# Antibody Fv variants against Haemophilus influenzae dihydroneopterin aldolase

The target, dihydroneopterin aldolase: MDRVFIEELTVFAQIGVYDWEQQIKQKLVFDLEMAWDCKQAAETDDVVYCLNYAEVSQAIIDYVESKPFLLIERVAYEVADLLESRYQLQGLKIKLSKPKAVAQARNVGVLIVRGCLK

The starting Fv, with heavy (HC) and light (LC) chains each numbered sequentially: VH: QVQLVQSGAEVKKPGASVKVSCKASGYTFIYHAINWMRQAPGQGLEWMGWIQPVYGLNTYADKFQGRVTFTLDTSISTAYMELSRLRSDDTAVYYCARDGPGPTRSGYFDIWGQGTLVTVSS VL: DVVMTQSPLSLPVTLGQPASISCRSSQSLPRLLAKIWLHWYLQKPGQSPQLLIYELSNRFSGVPDRFSGSGSGTDFTLKISRVEAEDVGVYYCMQSLKRPLTFGQGTKLEIK

The predicted pose of the binder on its target:
């Protein structure tokens, strides 16, 4: 099962349940794996068979920056819905991290899994 | 000339199935997704879903999930929509439409088929 | 689902006069990938729908420059600067940002 991946995609978002959090942009980090059959792209060298990871990355940035959010769970679910709807992904794994959320932790976040990557 | 030509009108009884064809010509079939819409008499347009011809991946609107199937025959540049367990409120004109150009789905429909009237009556 | 609400639903217009059709979305349609995913179609009597405006403001090939689209957020407008007899039909907005893709109810333009 071939995968296209994106590591450490950084977005600065309005995120959090506290009033002070909604006044600033906070760092969110995405790590994605997307189930994608790479065979046809490899055999034809034709971009029509590719998952456009540059476009995927920009879509995530645009969407997350388009509005404030309270919960990282909501961000992760809405980004998953966006990507599944635009690219018809058969499987998707998103790790969304909020690195500075807990001072005693190196990292905190959510990991969601859709489709065949469950 | 780019066009989508659909199969002819059909009359069906409740509980039956219908399969509408949509033959593409004048463009490279795999470079454009096919969307399906319907329009009940005197009503507006309703999106049913789409199919991507490169891998035959499809998406159905939740309302039709479990009753509709989209398929392709790329050798003859033809898309199909099959709707099962027909009801009288499935009476409508069914349209196929080509998604706009590009390696990814453009999200607007630049060429439409002529429509296929499906009448469901007892 | 993103609900698209058009007004007016019936639009009688005198030939040569301007017309304006409103489309409102139940959720914001932000710019994504440098595009606004809002489109306009015309269905002339007895015909299939045809694309007029894609991605907010781009006229499709062959569409006269008397048609223009604009808007942002949740509020979008199609304008016809001078209505001609061939403009008669039902106008639909459609959003394609979120699944399911959704159309407005339609605005019937007719000559009074």

All structures and effects described here are computed predictions, and real binding may differ.

## 1. HC Y55N, LC L32I and LC L33F

HC Tyr55 lies against the target's Trp36, Gln40 and Tyr49 and hydrogen-bonds to its backbone at Asp37 and Tyr49. LC Leu32 contacts target Ala59, Asp62, Tyr63 and Leu82, while LC Leu33 covers target Glu55, Gln58 and Ala59, its backbone bonded to Asp62. With these replacements, predicted binding deteriorates sharply, so the start remains the parent sequence.

HC Asn55 only grazes target Trp36, LC Ile32 loses Leu82, and LC Phe33 loses Ala59. The lost tyrosine contacts may matter, but the three effects cannot be separated.

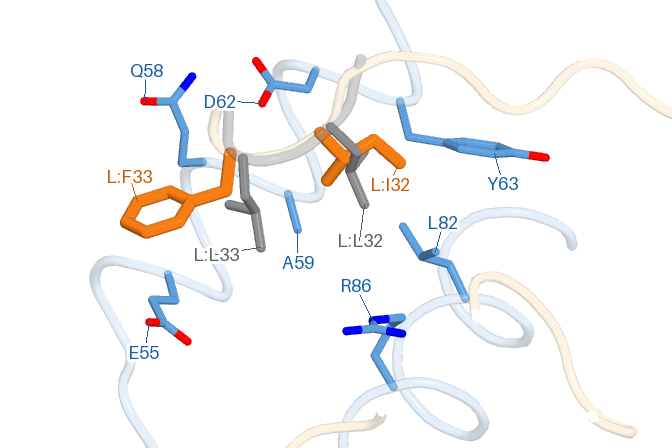
LC L33F and L32I, with old side chains gray, new ones orange, and target residues including Glu55, Ala59, Asp62 and Leu82 blue. Only one of the repeated predictions is pictured each time, with dashes for its possible hydrogen bonds; the description keeps to bonds found in a majority of the models.

## 2. HC Q52N, LC L32I and LC W37F

HC Gln52 skims target Trp36 and Gln88, LC Leu32 reaches target Leu82, and the framework residue LC Trp37 rests on target Arg86. In predicted binding, this mutant is essentially unchanged, and the parent sequence stays.

HC Asn52 remains peripheral, LC Phe37 keeps the arginine contact, and LC Ile32 again misses target Leu82. That isoleucine alone is therefore unlikely to explain the first mutant.

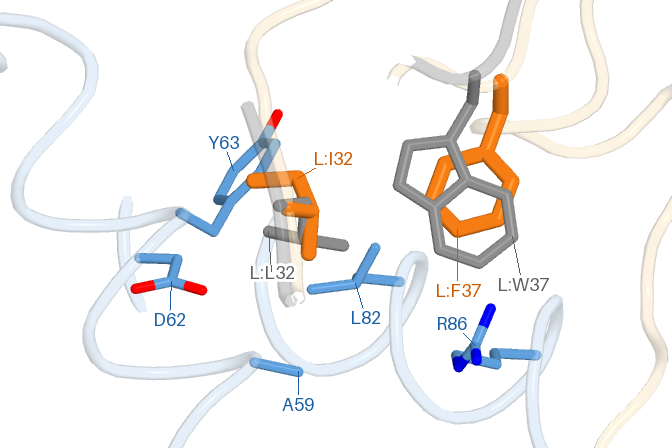
LC L32I and W37F beside target Ala59, Asp62, Tyr63, Leu82 and Arg86.

## 3. LC W37D

Here the indole of LC Trp37, lying against target Arg86, gives way to a small acid. The replacement likely makes the Fv neither tighter nor looser in the model, and is not kept.

LC Asp37 forms a salt bridge with the arginine. Its benefit may be offset by the cost of desolvating the charges, or by contacts lost at HC Tyr55 and LC Leu32.

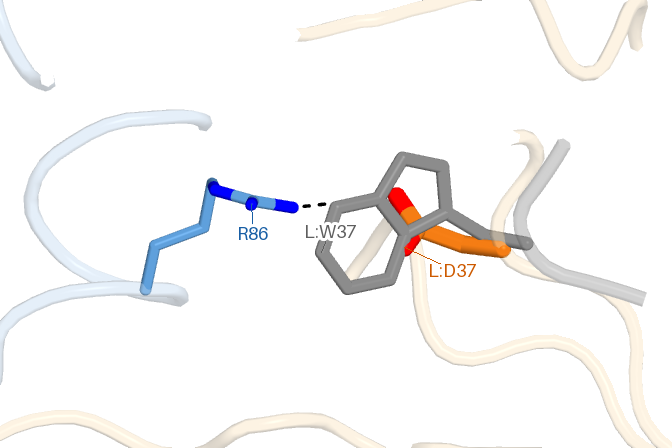
LC W37D beside target Arg86.

## 4. HC Y55L, HC L57S and LC L32Q

HC Tyr55 covers the target's Trp36 and Tyr49 patch. HC Leu57 contacts target Gln88 and Gln90, with a backbone hydrogen bond to the former, and LC Leu32 sits by target Tyr63 and Leu82. Predicted binding falls far below that of the parent sequence, which is retained.

The Fv can no longer be placed reliably, so its new contacts cannot be read. Making two interface leucines polar plausibly removes hydrophobic packing from both chains at once.

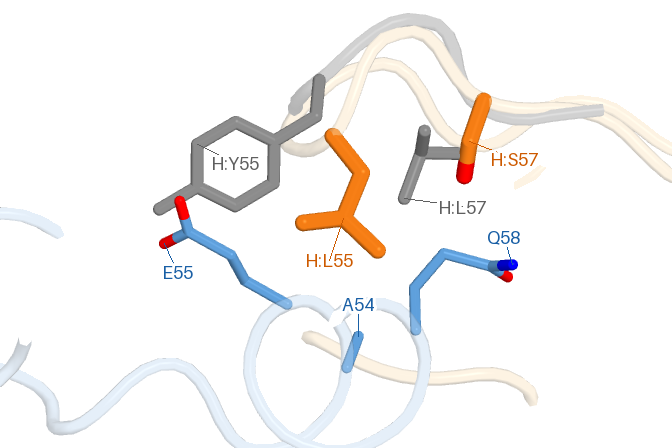
HC Y55L and L57S near target Ala54, Glu55 and Gln58, with the parent superposed on the mutant's pose.

## 5. HC R105Q, LC L32V and LC W37Y

HC Arg105 brushes target Ser85 and Arg86, LC Trp37 leans on that same arginine, and LC Leu32 spans target Ala59 to Leu82. Binding-wise, the mutant is predicted to be about the same, and it is set aside.

HC Gln105 hydrogen-bonds through its backbone to target Arg86, which LC Tyr37 also contacts. LC Val32 retains target Ala59, Asp62 and Tyr63, suggesting that a smaller aliphatic residue suffices. The bond from HC Thr59 to target Gln88 disappears, perhaps compensated by new backbone bonds from HC Trp50 and Gln52.

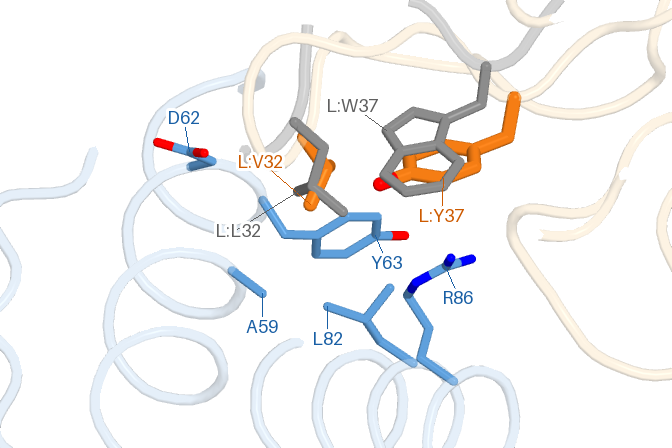
LC L32V and W37Y with target Ala59, Asp62, Tyr63, Leu82 and Arg86.

## 6. HC T59Y

HC Thr59, in CDR-H2, hydrogen-bonds to target Gln88. T59Y is expected to make a looser binder than the parent sequence, so threonine stays.

HC Tyr59 hardly reaches the glutamine, and HC Leu57 loses both its backbone bond there and its contact with target Gln90. Since mutant 5 tolerates losing the threonine's bond, the likelier problem is a bulky ring disturbing the surrounding contacts.

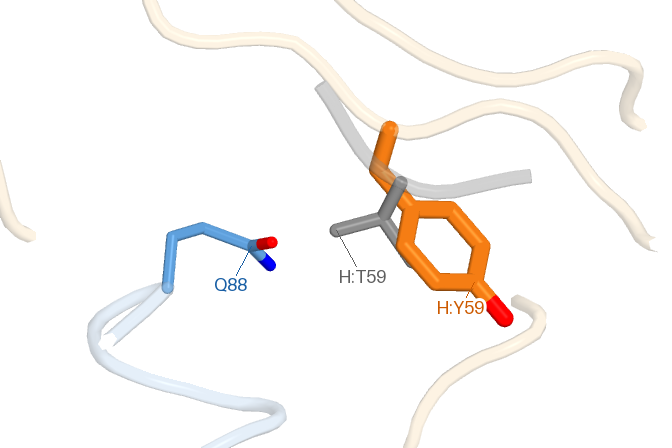
HC T59Y beside target Gln88.

## 7. LC R31Y, LC L32K and LC L33I

In CDR-L1, LC Arg31 only just meets target Asp62, while LC Leu32 and Leu33 lie along the helix that carries it. Computed binding deteriorates greatly, and the parent sequence stands.

No dependable docking emerges. Lysine at LC 32 would put a charge against a partly hydrophobic surface, and β-branching at LC 33 could disturb the backbone bond to target Asp62, though neither replacement is tested alone.

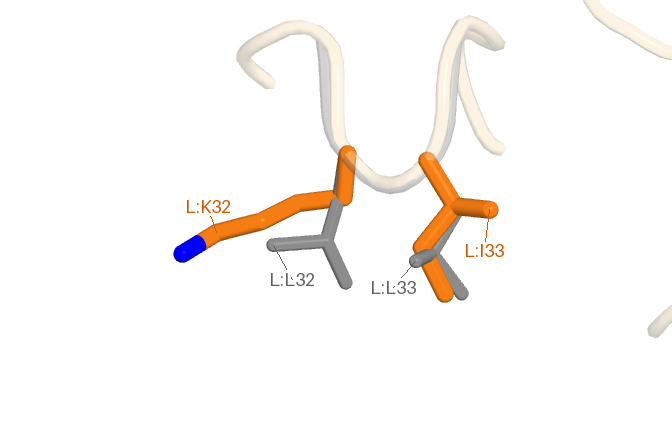
LC L33I and L32K, with the parent superposed on the mutant's pose.

## 8. HC Y31R

HC Tyr31, in CDR-H1, hydrogen-bonds to target Asp46 and leans on Val48. The Y31R mutant is about unchanged in modelled binding and is not carried forward.

HC Arg31 keeps the valine contact but makes no salt bridge to the aspartate. The tyrosine's hydrogen bond appears dispensable, with arginine's aliphatic stem probably supplying enough packing.

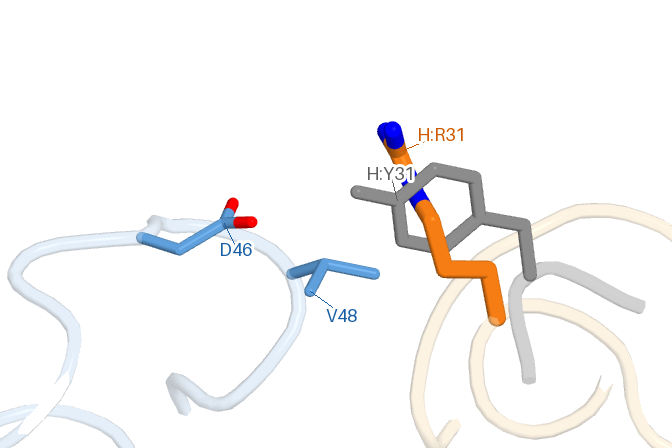
HC Y31R with target Asp46 and Val48.

## 9. HC V54A, LC K98F and LC R99Q

HC Val54 touches target Tyr49. In CDR-L3, LC Lys98 lies against and hydrogen-bonds to target Tyr63, close to the target's Lys67, and LC Arg99 contacts target Ser85. Together these replacements are predicted to make a tighter binder, which becomes the parent sequence.

HC Ala54, LC Phe98 and LC Gln99 all keep their packing partners. Phenylalanine gives up the hydrogen bond but removes a positive charge near target Lys67 and offers Tyr63 an aromatic neighbour. That is an attractive explanation, although the other two replacements may contribute.

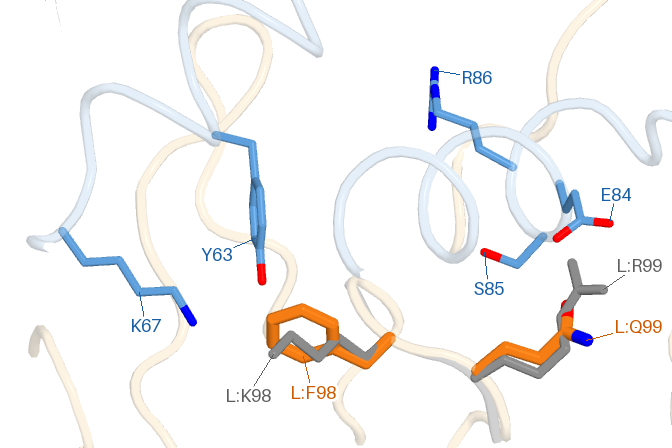
LC K98F and R99Q with target Tyr63, Lys67, Glu84, Ser85 and Arg86.

## 10. HC Y55I, HC N58A and LC A34G

In the new parent sequence, HC Tyr55 contacts target Trp36 and Tyr49 and bonds to the latter's backbone. HC Asn58 and LC Ala34 graze target Gln88 and Asp62, respectively. Predicted binding holds steady, and the parent is kept.

HC Ile55 meets both aromatic residues without the hydrogen bond, while HC Ala58 and LC Gly34 remain marginal. Hydrophobic contact may be enough at HC 55 in this background.

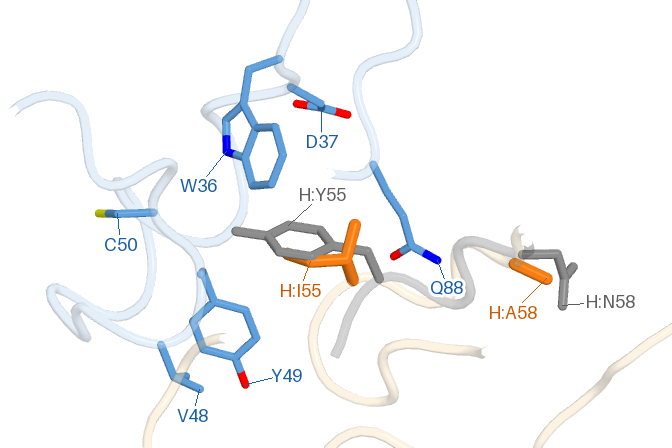
HC Y55I and N58A with target residues including Trp36, Val48, Tyr49 and Gln88.

## 11. HC P103Y, LC W37Y and LC Q99S

HC Pro103, in CDR-H3, sits on target Val48, LC Trp37 on target Arg86, and LC Gln99 on target Ser85. Binding-wise, the mutant is computed to be much like the parent sequence and does not replace it.

HC Tyr103 shifts to target Val47, LC Tyr37 hydrogen-bonds to the arginine, and LC Ser99 nearly loses its partner. These look like small trades that cancel.

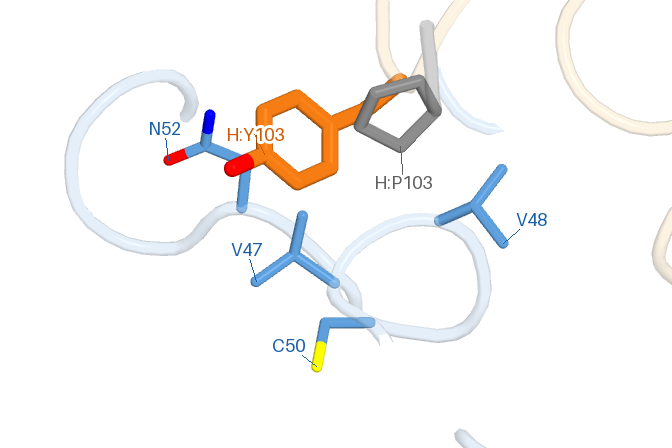
HC P103Y with target Val47, Val48, Cys50 and Asn52.

## 12. HC T59R, HC P103L and LC L33K

HC Thr59 bonds to target Gln88, HC Pro103 touches target Val48, and LC Leu33 lies across target Glu55, Gln58 and Ala59. The replacements are expected to make a far looser binder, and none is kept.

The modelled arrangement is too uncertain to assign contacts. Arginine may crowd HC 59 as tyrosine seems to, and this is another large decline involving LC Leu33. Nearby target acids apparently do not let the lysine rescue this combination.

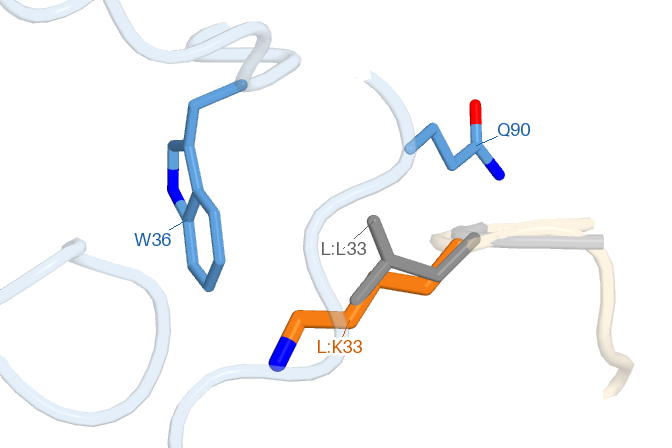
LC L33K near target Trp36 and Gln90, with the parent superposed on the mutant's pose.

## 13. HC Q52N, HC N58A and LC L32V

HC Gln52 and Asn58 both skim target Gln88, and LC Leu32 contacts target Ala59, Asp62, Tyr63 and Leu82. Predicted binding improves slightly, making this mutant the parent sequence.

HC Asn52 now hydrogen-bonds to the glutamine, while HC Ala58 stays peripheral. LC Val32 gives up target Leu82, and LC Pro30 gains target Tyr63. The new bond may help, but it is absent in mutant 2, and each replacement has appeared in a neutral mutant, so the gain probably depends on context.

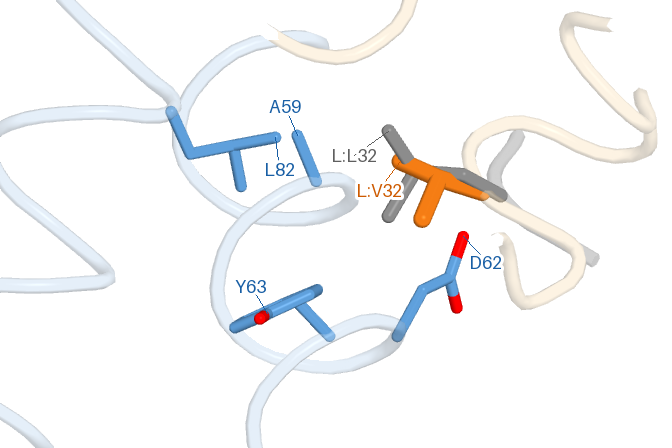
LC L32V with target Ala59, Asp62, Tyr63 and Leu82.

## 14. HC Y55I

HC Tyr55 now rests against target Trp36, Gln40 and Tyr49, with a hydrogen bond to the Tyr49 backbone. In predicted binding, the Y55I mutant is slightly improved, and it is carried forward.

HC Ile55 retains only target Trp36, while HC Leu57 regains target Gln90. The smaller side chain may let the loop settle, but the contacts alone do not explain the gain.

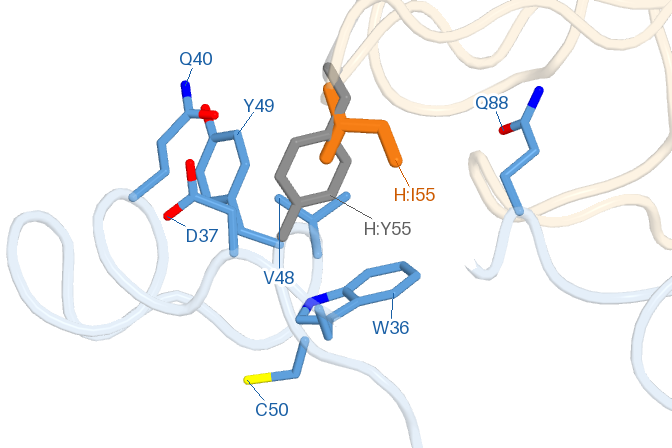
HC Y55I with target residues including Trp36, Gln40, Tyr49 and Gln88.

## What the target asks of a binder

Mutant 14 ranks highest, with predicted binding far better than the start's and a confidently modelled interface. It carries HC Q52N, V54A, Y55I and N58A with LC L32V, K98F and R99Q.

Its sequence: VH: QVQLVQSGAEVKKPGASVKVSCKASGYTFIYHAINWMRQAPGQGLEWMGWINPAIGLATYADKFQGRVTFTLDTSISTAYMELSRLRSDDTAVYYCARDGPGPTRSGYFDIWGQGTLVTVSS VL: DVVMTQSPLSLPVTLGQPASISCRSSQSLPRVLAKIWLHWYLQKPGQSPQLLIYELSNRFSGVPDRFSGSGSGTDFTLKISRVEAEDVGVYYCMQSLFQPLTFGQGTKLEIK

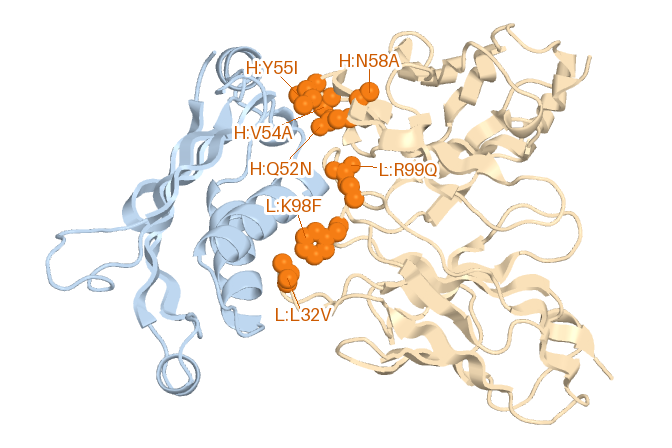
The whole final complex, with the target pale blue, the Fv pale orange, and side chains that differ from the start as orange spheres.

Along the target helix from Glu55 to Tyr63, the predictions favor aliphatic residues: valine or leucine at LC 32, and leucine at LC 33 with its backbone bonded to target Asp62. Beside target Tyr63, Leu82 and Ser85, they favor an aromatic LC Phe98 and a neutral, polar LC Gln99, a pair assessed only together with HC Ala54.

On the heavy chain, they favor a compact set of residues around target Gln88, with HC Trp50 and Leu57 supplying packing and HC Thr59 a small hydrogen-bonding side chain. Modest hydrophobic residues, HC Ala54 and Ile55, suffice against target Tyr49 and Trp36. HC 31 and LC 37 are more forgiving, and even a salt bridge to target Arg86 brings no predicted gain.

The clearest thing to avoid is bulk at HC 59. The predictions also disfavor combinations that make LC 32 polar or charged, replace LC Leu33, or put small polar residues at HC 55 or 57, although none of those replacements is isolated.